# Antibody variants against urease subunit gamma

The target is the gamma subunit of urease, the urea-hydrolysing enzyme, from Ureaplasma parvum serovar 3. Its site combines an exposed strand edge with neighbouring helices, and the binder is an antibody Fv.

Target sequence: MNLSLREVQKLLITVAADVARRRLARGLKLNYSEAVALITDHVMEGARDGKLVADLMQSAREVLRVDQVMEGVDTMVSIIQVEVTFPDGTKLVSVHDPIYK

Starting design: VH: QVQLVESGGGVVRPGRSLRLSCAASGFSFSDQDYNWVRQAPGKGLEWVAYIDNLGDDIYYRDSVKGRFTISRDDSKNTLYLQMNSLRTEDTAVYYCARDLGYTISLDVRLILLDVWGLGTTVTVSS VL: DIVMTQSPLSLSVTPGEPASISCRSSQSVVHKYGESNLDWYLQKPGHSPQLLIYLASYRLSGVPDRFSGSGSGTEYTLKISRVEAEDVGVYYCMQSLQWPLTFGQGTKLEIK

All structures and binding effects here come from computation, not from measurement. HC and LC mark the binder's heavy and light chains, each numbered sequentially rather than by an antibody scheme. The baseline is the best design so far.

## 1. HC position 32

The first mutation is Q to L at HC position 32, in CDR-H1, where glutamine rests against target M76. Consider this candidate, which tends to improve predicted binding and becomes the baseline. Leucine keeps target M76 and adds Y32, so a nonpolar side chain probably suits this patch.

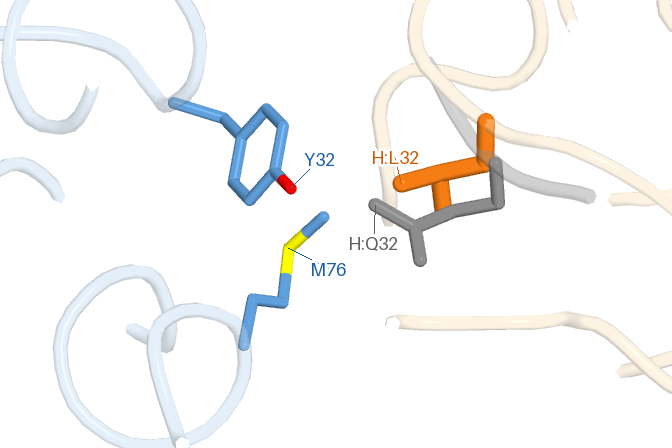
Q to L at HC position 32, with the old side chain gray, the new one orange, and target Y32 and M76 blue. Each close-up shows one of several predicted models, with close polar atoms joined by dashes; a bond that most other predictions lack is treated as absent in the text.

## 2. HC positions 100 and 108

In CDR-H3, L to Q at HC position 100 accompanies V to F at HC position 108. The old residues touch target M76 and L92, respectively. With these mutations, the modelled complex seems more loosely bound. Glutamine hydrogen-bonds to target S78 and the T75 backbone, while phenylalanine stays on L92. These contacts do not explain the decline.

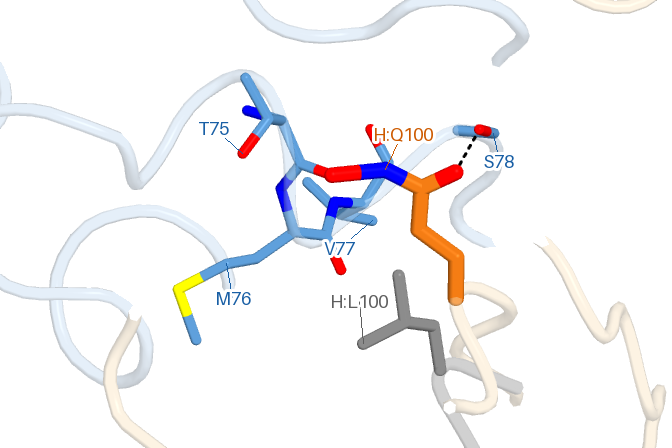
L to Q at HC position 100, with target T75, M76, V77 and S78.

## 3. HC positions 31 and 108

This candidate pairs D to E at HC position 31 with V to F at HC position 108. Aspartate contacts target Y32, and valine target L92. Relative to the baseline, the pair makes a poorer predicted binder. Glutamate adds target M76 and a hydrogen bond to S33. HC F108, shared with candidate 2, may be too bulky, but is not tested alone.

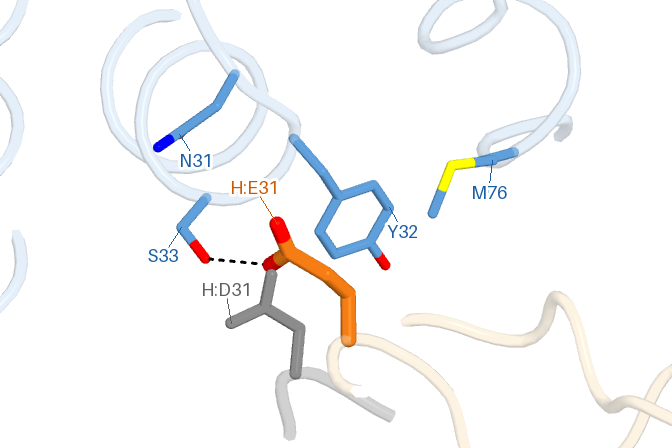
D to E at HC position 31, with target Y32, S33 and M76.

## 4. HC position 100 and LC position 33

L to S at HC position 100 comes with Y to F at LC position 33, in CDR-L1. Leucine touches target M76, while tyrosine lies against target E83, K91 and L92 and hydrogen-bonds to E83. Once both are changed, binding is expected to increase, and both carry forward.

Serine hydrogen-bonds to target S78, including backbone to backbone, which may extend the pairing along the strand edge. Phenylalanine loses the bond to target E83 but adds packing against T90. Neither mutation can take sole credit.

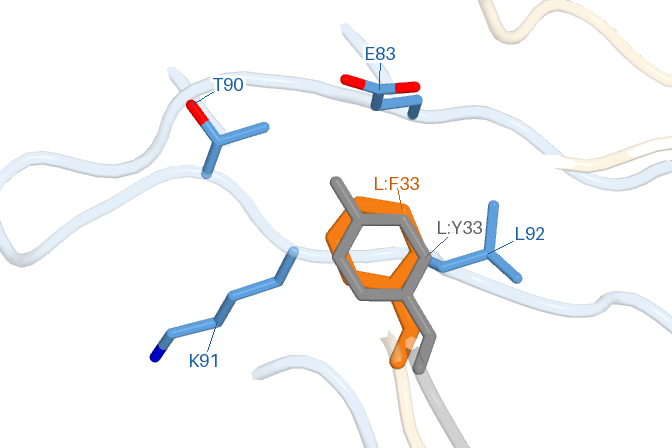
Y to F at LC position 33, with target E83, T90, K91 and L92.

## 5. LC position 54

Y to F at LC position 54 alters a framework residue that contacts target I79 and hydrogen-bonds to H96. The computed interaction loses much strength against the baseline. The ring now meets target S78 and I79 but leaves H96, and several CDR-H1 contacts with target M76 disappear. Only a hydroxyl is removed, suggesting that its bond anchors this side of the interface.

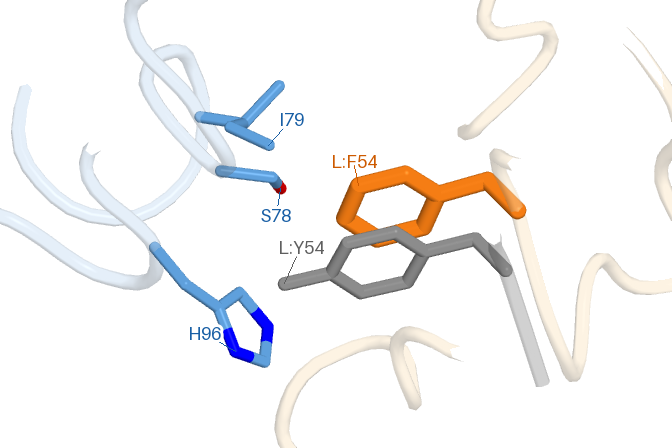
Y to F at LC position 54, with target S78, I79 and H96.

## 6. HC positions 102 and 103

The mutations are Y to H at HC position 102 and T to L at HC position 103. Tyrosine sits against target V36 and I80, and threonine hydrogen-bonds to target Q81. Consider this pair, which tends to worsen predicted binding. Histidine keeps the backbone pairing and bonds to target Y32 but loses I80, while leucine's side chain cannot hydrogen-bond to Q81. Either loss could matter.

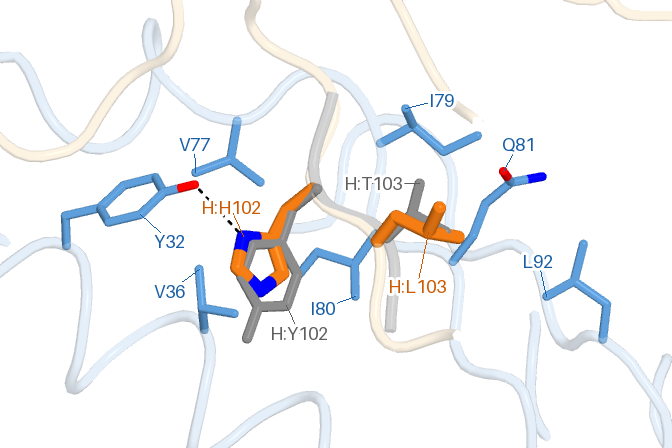
Y to H at HC position 102 and T to L at HC position 103, with target Y32, V36, I80 and Q81.

## 7. HC positions 31 and 100

D to Q at HC position 31 joins S to Q at HC position 100. Aspartate touches target Y32 and M76, and serine bonds to target S78. With both glutamines, the complex seems more loosely bound in the prediction. HC Q31 trades target M76 for a bond to S33. HC Q100 still bonds to target S78, but without the backbone pairing, a possible cost.

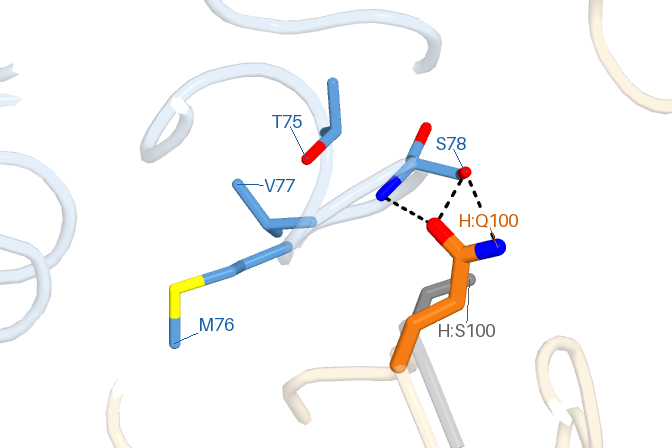
S to Q at HC position 100, with target T75 through S78.

## 8. HC position 105 and LC position 35

This candidate carries S to R at HC position 105 and E to S at LC position 35. The original serine hydrogen-bonds to target E83, and the glutamate to target Q81 and S94. Relative to the baseline, it is predicted to be a poorer binder.

Arginine bonds to the target E83 backbone but brings positive charge near target R6. LC S35 appears too short to keep glutamate's bonds, and HC I104 loses its backbone pairing with target E83. Both mutations may contribute.

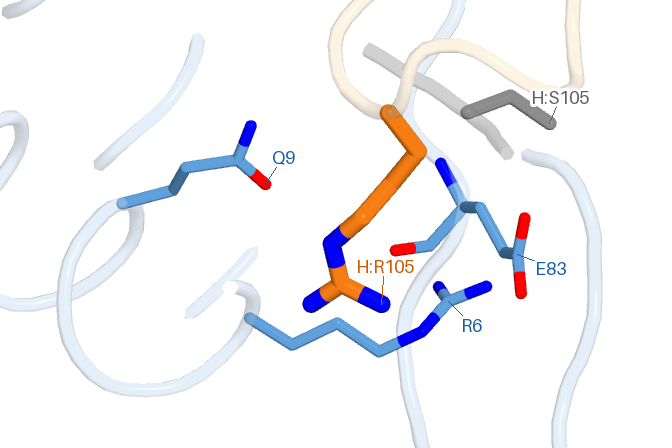
S to R at HC position 105, with target R6, Q9 and E83.

## 9. HC position 108 and LC position 35

V to S at HC position 108 accompanies E to R at LC position 35. Valine only grazes target Q81 and L92, while glutamate bonds to Q81 and S94. Once these mutations are in place, binding is expected to decrease. Serine makes little contact, and arginine keeps target Q81 but loses S94. HC T103 also leaves target Q81, suggesting a disturbed polar network.

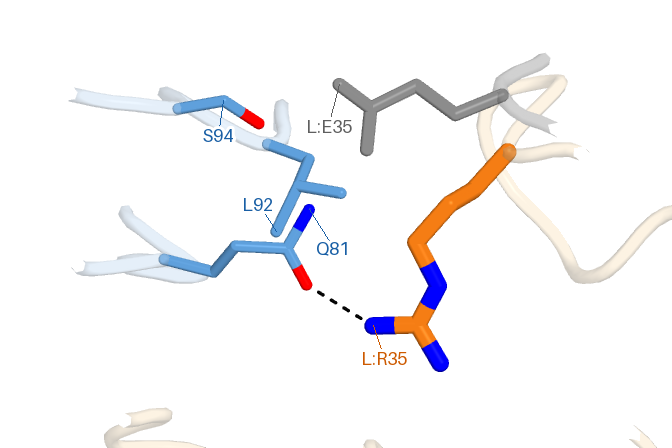
E to R at LC position 35, with target Q81, L92 and S94.

## 10. HC position 105

S to N at HC position 105 replaces the serine that hydrogen-bonds to target E83. The modelled interaction loses a great deal of strength against the baseline. Asparagine touches target E83 without bonding, and HC Y102 loses target I80. The small hydroxyl probably offers a geometry that longer side chains cannot match.

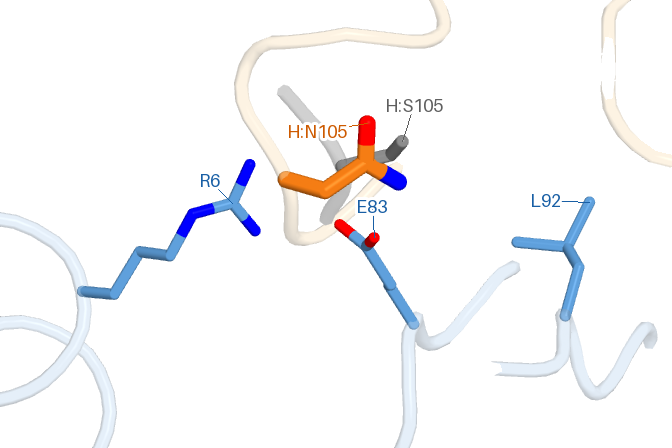
S to N at HC position 105, with target R6, E83 and L92.

## 11. HC position 100 and LC position 33

S to Q at HC position 100 comes with F to Y at LC position 33. Serine bonds to target S78, and phenylalanine covers target E83 and T90 through L92. Consider this combination, which tends to weaken computed binding. Glutamine spreads over target T75 through S78, and tyrosine regains the E83 bond. The added contacts leave the result unexplained.

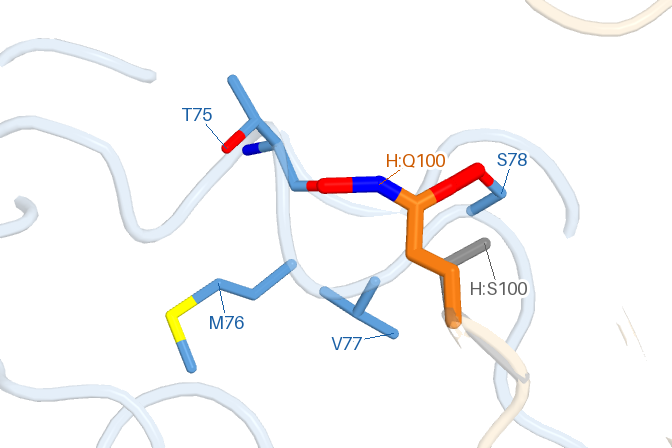
S to Q at HC position 100, with target T75, M76, V77 and S78.

## 12. HC positions 28 and 102

The mutations are S to I at HC position 28 and Y to F at HC position 102. Serine touches target M76, and tyrosine target V36 and I80. With this pair, the predicted complex seems less tightly bound. Isoleucine hardly reaches target M76, whereas phenylalanine keeps tyrosine's contacts. Reduced packing or the missing hydroxyl could be responsible.

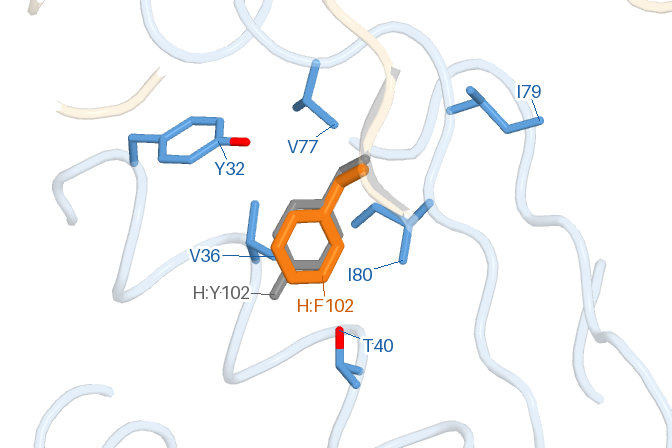
Y to F at HC position 102, with target V36, I79 and I80.

## 13. LC positions 35 and 58

E to W at LC position 35 joins Y to N at LC position 58, in CDR-L2. Glutamate bonds to target Q81 and S94, and tyrosine leans on target H96. Relative to the baseline, these make a far poorer predicted binder. The complex cannot be placed reliably, so no new contacts are available to explain why.

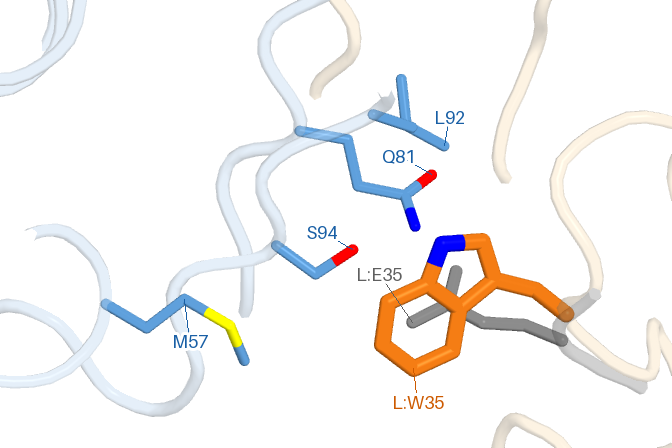
E to W at LC position 35, with target M57, Q81, L92 and S94.

## 14. HC position 104 and LC position 35

I to F at HC position 104 accompanies E to Q at LC position 35. Isoleucine touches target T40 and pairs with the Q81 and E83 backbone, while glutamate bonds to target Q81 and S94. Once both are changed, binding is expected to increase, and this candidate becomes the baseline.

Phenylalanine keeps those isoleucine contacts and also reaches target Q9, K10, I13, M44 and V82. Glutamine preserves glutamate's bonds without the charge. Fuller packing against the helices is a plausible reason, though the mutations are not separated.

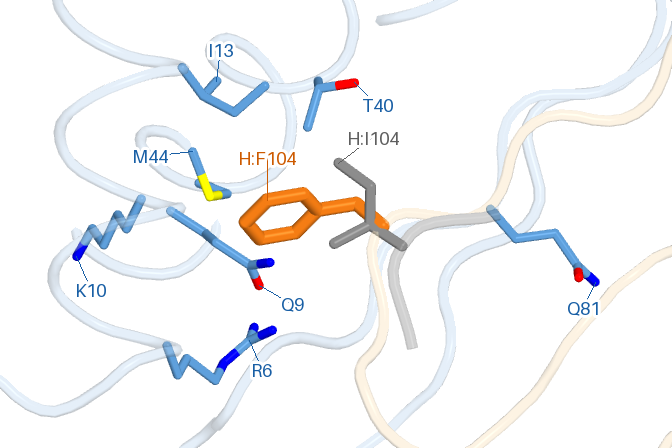
I to F at HC position 104, with target Q9, K10, I13, T40 and M44.

## The resulting design and the target's preferences

Candidate 14 is the overall best, with far better predicted binding than the start. It carries HC L32, S100 and F104, and LC F33 and Q35.

Final design: VH: QVQLVESGGGVVRPGRSLRLSCAASGFSFSDLDYNWVRQAPGKGLEWVAYIDNLGDDIYYRDSVKGRFTISRDDSKNTLYLQMNSLRTEDTAVYYCARDSGYTFSLDVRLILLDVWGLGTTVTVSS VL: DIVMTQSPLSLSVTPGEPASISCRSSQSVVHKFGQSNLDWYLQKPGHSPQLLIYLASYRLSGVPDRFSGSGSGTEYTLKISRVEAEDVGVYYCMQSLQWPLTFGQGTKLEIK

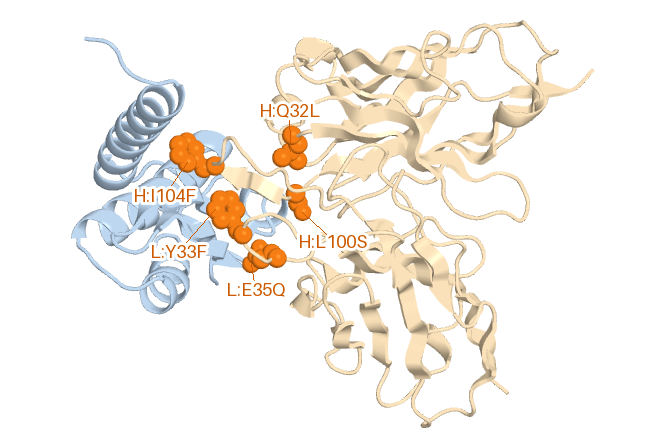
The final complex, with the target pale blue, the binder pale orange, and side chains that differ from the start as orange spheres.

The predictions favor a CDR-H3 that pairs its backbone with target S78, I79, Q81 and E83. Along it, they prefer small hydroxyl residues at HC positions 100, 103 and 105, with aromatic HC Y102 and F104 facing the helices. Around this core, they favor nonpolar HC L32 on target Y32 and M76, LC F33 over target T90 through L92, and LC Q35 or E35 bridging target Q81 and S94. LC Y54 and Y58 hold target H96.

The clearest things to avoid are losing the hydrogen bonds of LC Y54 and HC S105. Paired mutations also argue, less directly, against HC Q100, HC F108, and serine, arginine or tryptophan at LC position 35.